# Fitting an antibody to a helix-turn-helix surface

A site made of helices and loops poses a mixed chemical problem. Its small side chains leave backbone exposed, so a binder must cover nonpolar patches while accommodating nearby polar and charged groups. Here the target is a helix-turn-helix domain protein from Selenomonadales, and the binder is an antibody Fv.

Target sequence: MKPDYVVIGLRLKEARNQVKITQQELAAFAGVSVSYVKNTERGGKPSLEYLLSVAEKCNKTIDWLLNRVHSDNKSQTQEVEAIFDPDLKQMVDVLKKLMESDNQHLRGWTIIQFQNAFKEHYTATDD

Starting design: VH: EVQLVQSGAEVKKPGESLKISCRGSGYSSTDYHIGWVRQMPGKGLEWMGIIHIEFSVIRYSPSFQGQVTISADKSINTAYLQWSSLKASDTAMYYCARLKPSDSSPFGWLDYWGQGTLVTVSS VL: DIQMTQSPSSLSASVGDRVTITCRASQSILSYLNWYQQKPGKTPKLLIYAASTLQSGVPSRFSGSGSGTDFTLTISSLQPEDFATYYCQQALFSSSFSFGQGTKVEIK

The two are predicted to dock like this:
């Protein structure tokens, strides 16, 4: 699936506008230049670290920023589940770290271990 | 002519308070953070924390969280480092430095440094 | 959080020598590493940022390399003004910055 960076940029801009901060303030929070913020809002490719900073500062989920959900991500059910399940949060955080590794062997190994551990629950695709 | 000018050397006793300053000039404060770095006598550089003066974005090194207060006065483009109760182990040179952010990633480097403020704490 | 370990802690070298200093991070920092020079009694000075990019005004005898966890600063032909202490710094903004313990380069 190819991300639509123009649409993602519009959502980044919308998220920033909804919390009423400037590009300069978001840049200060995320530790990037103002030029970086401007570029991402115009369709430039944001880093994952930047997306996490925007999600935190602007109270959005990554899925909303990536245009994968059309409604606001302020569902009470979703917030409550994320807040109250520390075991799930820890599992997700570890998987995010491993999948974000520059080491492609570590990334590949992680996928294989997850598939093997949960084989019975994993939706099969053609080989 | 980017300049970071720090306040003068201090001689203090344990238990006293202290606030030292770092005043920037020659650049737009909206574009840069100011970091604080400690160097104990004969030792290396230690990261203390960072502030964005315009937007009051503050981050502390875990080793210094709760040990010092970083603050600013944006009207005079000045960052501060403050102790409520000094210890002899606070004897060190304290540098401020300007963090230049990357255009491409959440990364930066300290491109201009203040002259340092020597703080001596002895009974 | 991220520890930076430099090697060696000190070295003695002659003018004209090739000097190599290494820096190891406790976890990957991609290329988000800077090098600083501090002469005795002076403020630190930025030499290299993003592992390998020379700061403006820094002589071409300085070079940096590496990514991930292992980084190297090289001085191809040591000059009298290069006798100083050198520090690496990881600068990933999402975590706290940290410095290596320093490498002192002395006259042999």
């Amino acid at each position: 699936m190819k991300p639509d960076y123009v649409v993602i940029g519009l959502r980044l801009k919308e998220a920033r506008n909804q919390v009423k901060i400037t590009q300069q303030e978001l840049a200060a929070f995320a530790g990037v230049s103002v030029s970086y913020v401007k570029n991402t809002e115009r369709g430039g490719k944001p880093s994952l670290e930047y997306l996490l900073s925007v999600a935190e500062k602007c109270n959005k989920t990554i899925d909303w920023l990536l245009n994968r959900v059309h409604s606001d991500n302020k569902s009470q059910t979703q917030e409550v589940e994320a807040i109250f399940d520390p075991d799930l949060k820890q599992m997700v955080d570890v998987l995010k770290k491993l999948m974000e590794s520059d080491n492609q062997h570590l990334r590949g190994w992680t996928i294989i271990q997850f598939q093997n551990a949960f084989k019975e629950h994993y939706t099969a695709t053609d080989d | 002519e980017v300049q970071l000018v720090q306040s003068g050397a201090e001689v203090k006793k344990p238990g006293e308070s202290l606030k030292i300053s770092c005043r920037g000039s020659g650049y737009s404060s909206t574009d840069y953070h100011i970091g604080w770095v400690r160097q104990m006598p004969g030792k290396g550089l230690e990261w203390m924390g960072i502030i964005h003066i315009e937007f009051s974005v503050i981050r502390y090194s875990p080793s210094f969280q709760g040990q010092v207060t970083i603050s600013a006065d944006k009207s005079i483009n000045t960052a501060y480092l403050q102790w409520s109760s000094l210890k002899a182990s606070d004897t060190a040179m304290y540098y401020c430095a300007r963090l230049k952010p990357s255009d491409s990633s959440p990364f930066g480097w300290l491109d201009y440094w203040g002259q340092g403020t020597l703080v001596t704490v002895s009974s | 959080d991220i520890q930076m370990t430099q090697s060696p802690s000190s070295l003695s070298a002659s003018v004209g020598d090739r000097v190599t200093i290494t820096c190891r991070a406790s976890q990957s920092i991609l290329s988000y590493l800077n090098w600083y020079q501090q002469k005795p009694g002076k403020t630190p000075k930025l030499l290299i940022y993003a592992a390998s990019t020379l700061q403006s005004g820094v002589p071409s005898r300085f070079s940096g390399s590496g990514s991930g966890t292992d980084f190297t600063l090289t001085i191809s032909s040591l000059q009298p003004e290069d006798f100083a202490t050198y520090y690496c710094q990881q600068a990933l903004f999402s975590s706290s910055f940290s410095f290596g313990q320093g490498t002192k380069v002395e006259i042999k």

The prefixes H: and L: mark the antibody's heavy and light chains, each numbered sequentially; unprefixed residues belong to the target. All structures and outcomes are predictions, with no affinity measurements behind them.

Initially, H:H33 and CDR-H2 meet the helix bearing Q24, E25, A28 and F29. CDR-H3 contacts V32, S33 and E49, while L:F93 covers A30 and G31. Each candidate is made from, and compared with, the best design so far.

## 1. H:P101M + H:S102W

This candidate is inferior by the score. In the starting CDR-H3, H:P101 rests against V32 and S33, and H:S102 forms a backbone-to-backbone hydrogen bond with S33. The mutant cannot be placed reliably. Losing proline's rigidity or adding tryptophan's bulk may disturb this close approach.

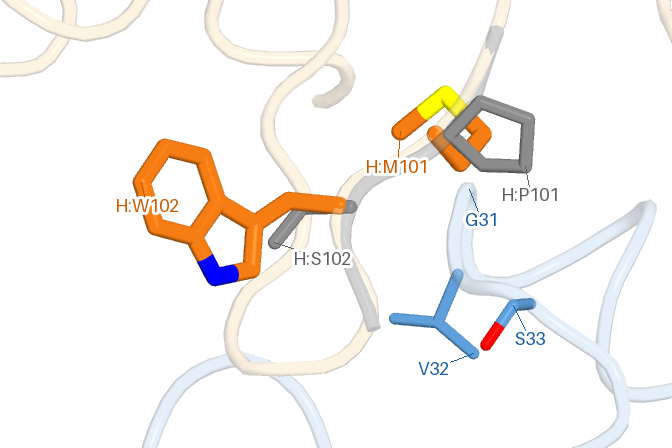
H:P101M + H:S102W overlaid on the earlier pose near G31, V32 and S33, with old side chains gray, new ones orange and target residues blue. Throughout, dashed lines are the polar contacts of just the one model drawn; the text follows the consensus of the predictions, so the two can differ.

## 2. H:F55L + L:L30Y

The score falls sharply, making this pair far inferior. H:F55 in CDR-H2 lies across Q24, E25 and A28, whereas L:L30 in CDR-L1 has no stable contact. The new binding geometry is uncertain, but leucine may be a poor substitute for a broad, flat ring.

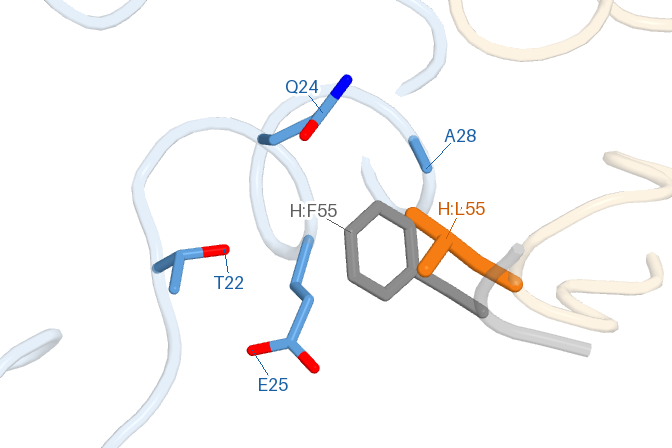
H:F55L beside T22, Q24, E25 and A28.

## 3. H:D103I + H:S104T

These CDR-H3 mutations give an inferior score. H:D103 originally hydrogen-bonds to S33, and H:S104 grazes Y36. No dependable pose emerges, though isoleucine's side chain cannot supply aspartate's hydrogen bond.

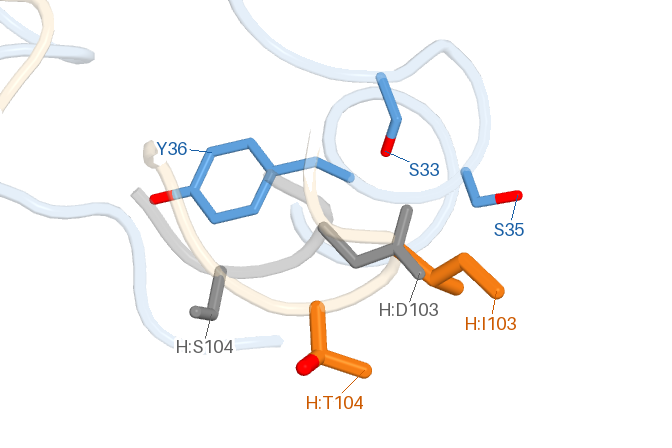
H:D103I + H:S104T near S33, S35 and Y36.

## 4. H:D31F + H:F55L

By the score, this combination is far inferior. It replaces H:D31 in CDR-H1, which only brushes V34, and again removes the ring over Q24, E25 and A28. The placement is again unreliable. Two large setbacks sharing H:F55L cast suspicion on that mutation without isolating it.

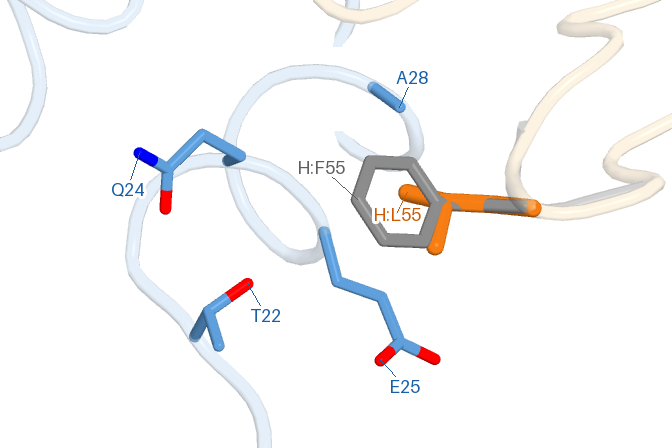
H:F55L superimposed on the earlier pose, with T22, Q24, E25 and A28.

## 5. H:V57I

This single mutation is superior by the score and is carried forward. Like valine, isoleucine at this CDR-H2 position contacts A28 and F29, and H:P106 now also reaches V32. The extra carbon probably fills the nonpolar patch better while preserving valine's branched shape.

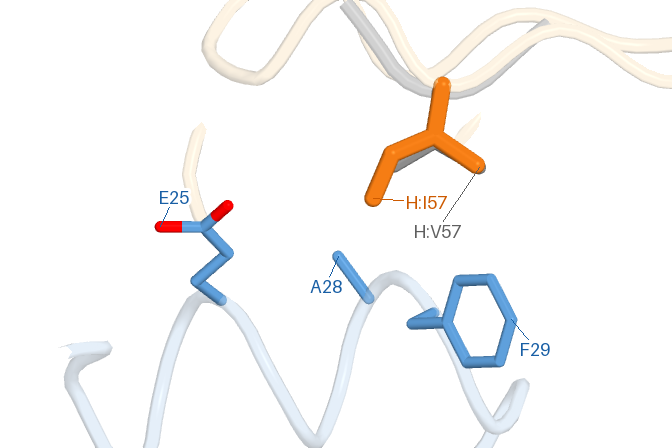
H:V57I next to E25, A28 and F29.

## 6. H:S102V + L:F93L

The candidate scores as far inferior to the best design so far. Both mutations alter contact residues: H:S102 pairs with the S33 backbone, and L:F93 in CDR-L3 covers A30 and G31. Without a trustworthy pose, crowding by valine and poorer coverage by leucine both remain possible explanations.

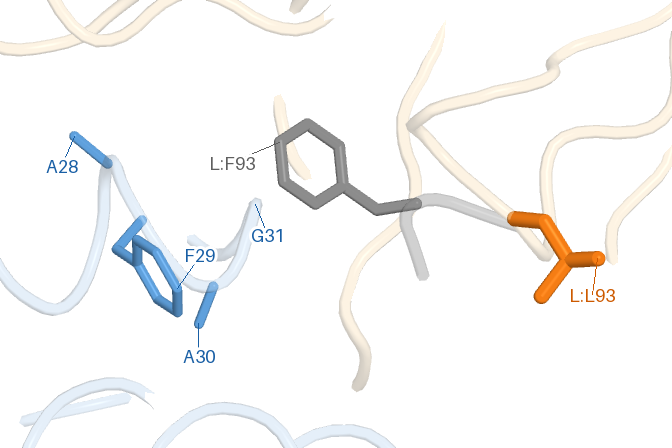
L:F93L laid onto the earlier pose, alongside A28, F29, A30 and G31.

## 7. H:T30A + L:L30S

A superior score makes this the best design so far. In CDR-H1, H:T30 only skims Q24, but H:A30 settles against it, and neighboring H:D31 gains a hydrogen bond to it. Light-chain position 30 has no stable contact before or after. The smaller alanine may let CDR-H1 approach more closely, although either mutation could contribute.

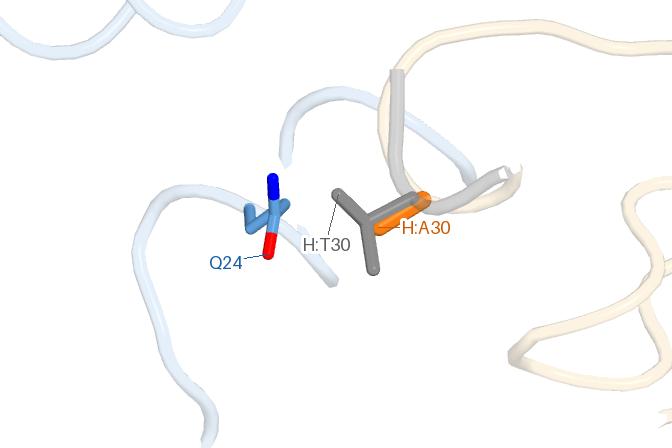
H:T30A beside Q24.

## 8. H:F55Y + L:S94E

This pair proves inferior by the score. Tyrosine retains the ring's contacts with Q24, E25 and A28. In CDR-L3, however, serine's marginal contact with E49 gives way to a glutamate pressed against it. Repulsion between the carboxylates is a plausible cause, though tyrosine's hydroxyl may also carry a cost.

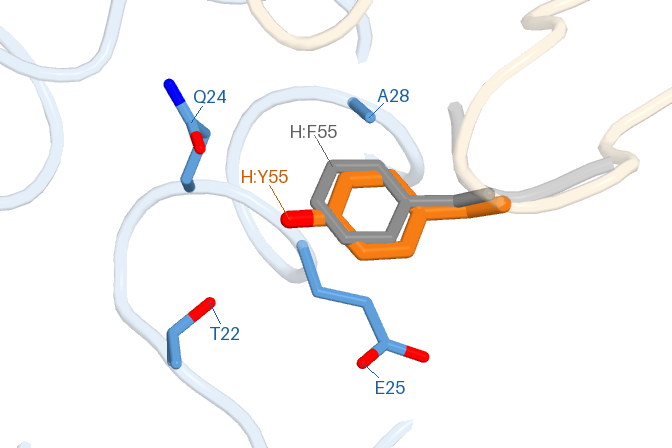
H:F55Y with T22, Q24, E25 and A28.

## 9. H:P106T + L:F93N

The result is an inferior score. H:P106 in CDR-H3 touches V32, E49 and Y50 at this stage; threonine keeps only the first two. Asparagine abandons the contacts of L:F93 with A30 and G31, and the H:S102 backbone pairing with S33 disappears. These polar replacements seem to loosen the fit around the target's loop.

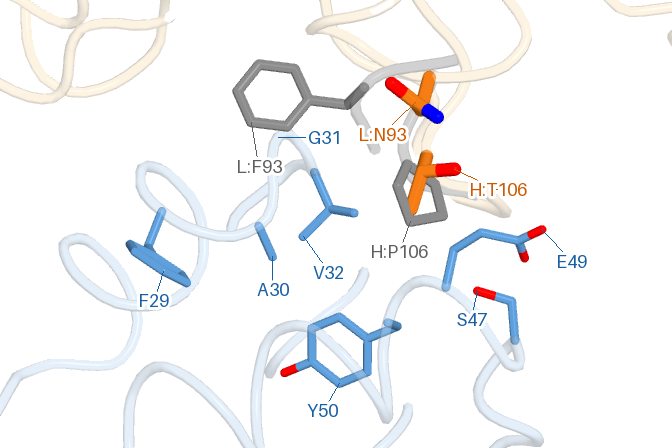
H:P106T + L:F93N around A30, G31, V32, E49 and Y50.

## 10. H:S104F + H:P106S

The score rates this candidate inferior. Phenylalanine, like the serine before it, hardly reaches Y36. H:S106 trades proline's packing against V32, E49 and Y50 for a hydrogen bond to S47. The binder shifts, bringing H:D103 against S35 and taking L:F93 off A30. The new contacts apparently do not repay the lost packing.

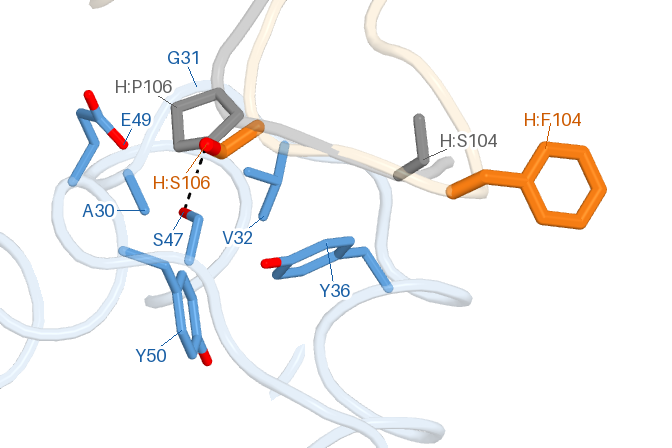
H:S104F + H:P106S near V32, Y36, S47, E49 and Y50.

## 11. H:S105G + L:S96P

Together these mutations are superior by the score, and both are kept. The contacts do not explain why: H:G105 in CDR-H3 grazes G31, V32 and Y36 just as serine does, and neither residue at light-chain position 96 engages the target steadily. Glycine may ease a tight turn, or proline may stiffen CDR-L3.

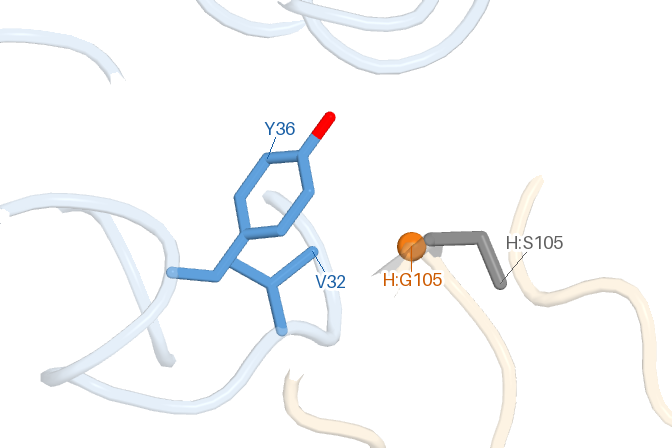
H:S105G near V32 and Y36.

## 12. H:I57M + H:G105T

Against the best design so far, this candidate's score is inferior. Methionine still contacts A28 and F29, threonine adds a hydrogen bond to S47, and H:P106 regains Y50. However, H:R59 loses its hydrogen bond to the F29 backbone, and H:S102 loses a backbone hydrogen bond to S33. Either longer side chain could be displacing these interactions.

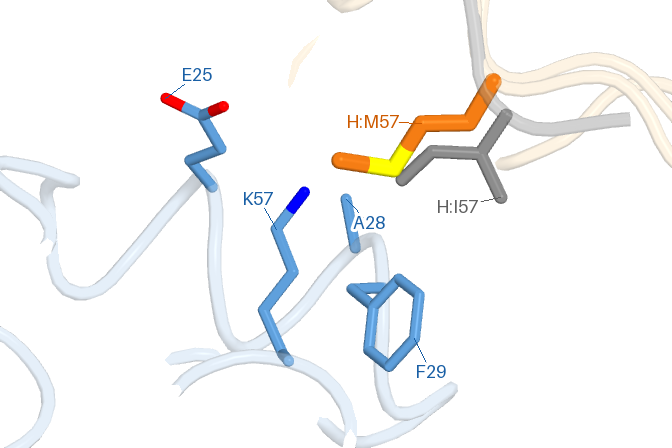
H:I57M beside E25, A28, F29 and K57.

## 13. H:A30N + H:F55N

Two asparagines leave the design far inferior by the score. H:N30 keeps alanine's contact with Q24 and adds a backbone hydrogen bond. H:N55 and H:H52 also bond to Q24, while H:D31 stops doing so. Of the ring's packing against Q24, E25 and A28, only the E25 contact survives. Hydrogen bonds, which compete with water, seem a poor exchange for that coverage.

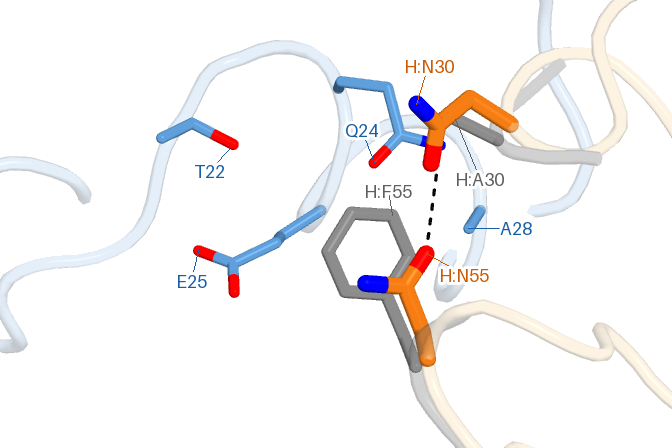
H:A30N + H:F55N with T22, Q24, E25 and A28.

## 14. H:F55Q + L:L92V

The score marks this pair as far inferior. Glutamine touches E25 but loses Q24 and A28, while valine in CDR-L3 gives up leucine's faint contact with E49. Removal of the aromatic ring is the likelier cause, consistent with the earlier replacements.

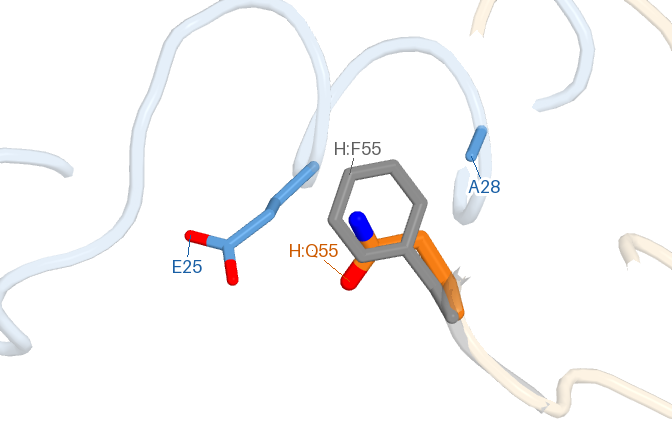
H:F55Q near E25 and A28, with the old binder laid onto the new pose.

## 15. H:R59M + H:G105D

This combination receives a far inferior score. In CDR-H2, methionine loses arginine's hydrogen bond to the F29 backbone and makes no stable contact. Aspartate only skims glycine's neighbors and S47, and H:S102 loses a backbone hydrogen bond to S33. Both the missing bonds and an added charge without a partner may matter.

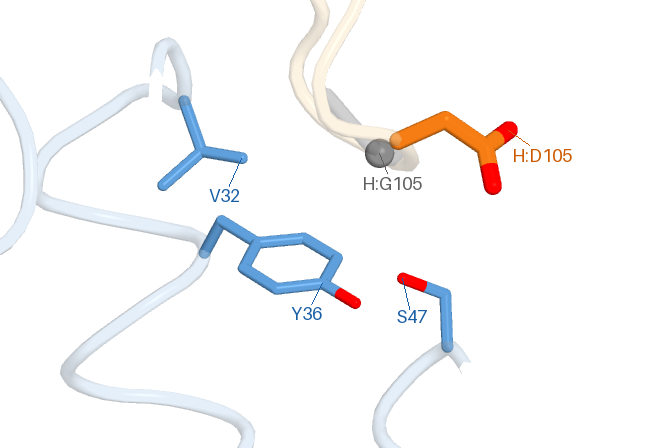
H:R59M is omitted from this view of H:G105D near V32, Y36 and S47.

## What this target wants from a binder

Candidate 11 is the best overall, carrying H:T30A + H:V57I + H:S105G + L:L30S + L:S96P. It is far superior to the start by the score, and its interface is predicted with confidence.

Final design: VH: EVQLVQSGAEVKKPGESLKISCRGSGYSSADYHIGWVRQMPGKGLEWMGIIHIEFSIIRYSPSFQGQVTISADKSINTAYLQWSSLKASDTAMYYCARLKPSDSGPFGWLDYWGQGTLVTVSS VL: DIQMTQSPSSLSASVGDRVTITCRASQSISSYLNWYQQKPGKTPKLLIYAASTLQSGVPSRFSGSGSGTDFTLTISSLQPEDFATYYCQQALFSSPFSFGQGTKVEIK

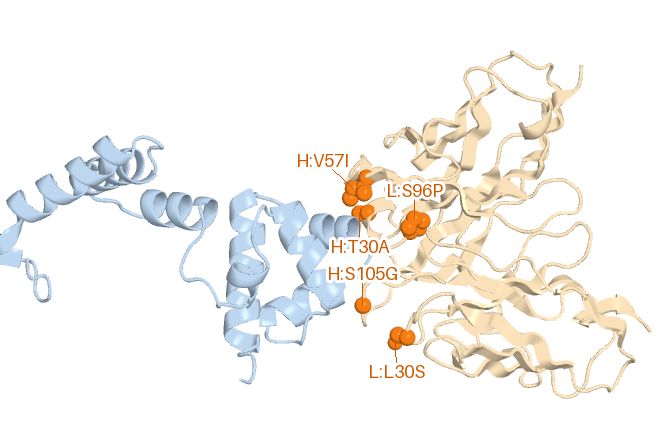
The final complex, with the target pale blue, the binder pale orange and side chains that differ from the start as orange spheres.

The predictions favor nonpolar coverage anchored by hydrogen bonds to the target's backbone. Coverage comes from an aromatic H:F55 over Q24, E25 and A28, a branched H:I57 against A28 and F29, and H:H52 on A28. Around the loop, L:F93 covers A30 and G31, with rigid H:P101 and H:P106 against V32.

The anchors are H:H33 to the A28 backbone, H:R59 to the F29 backbone and H:S102 to the S33 backbone, supported by hydrogen bonds from H:D103 to S33 and H:D31 to Q24. Small residues appear to suit heavy-chain positions 30, 102 and 105.

Only H:V57I is tested alone, so the other preferences are inferred from pairs. On that evidence, the predictions favor avoiding nonaromatic residues at heavy-chain position 55, negative charge beside E49, and new hydrogen bonds gained at the expense of existing packing or backbone anchors.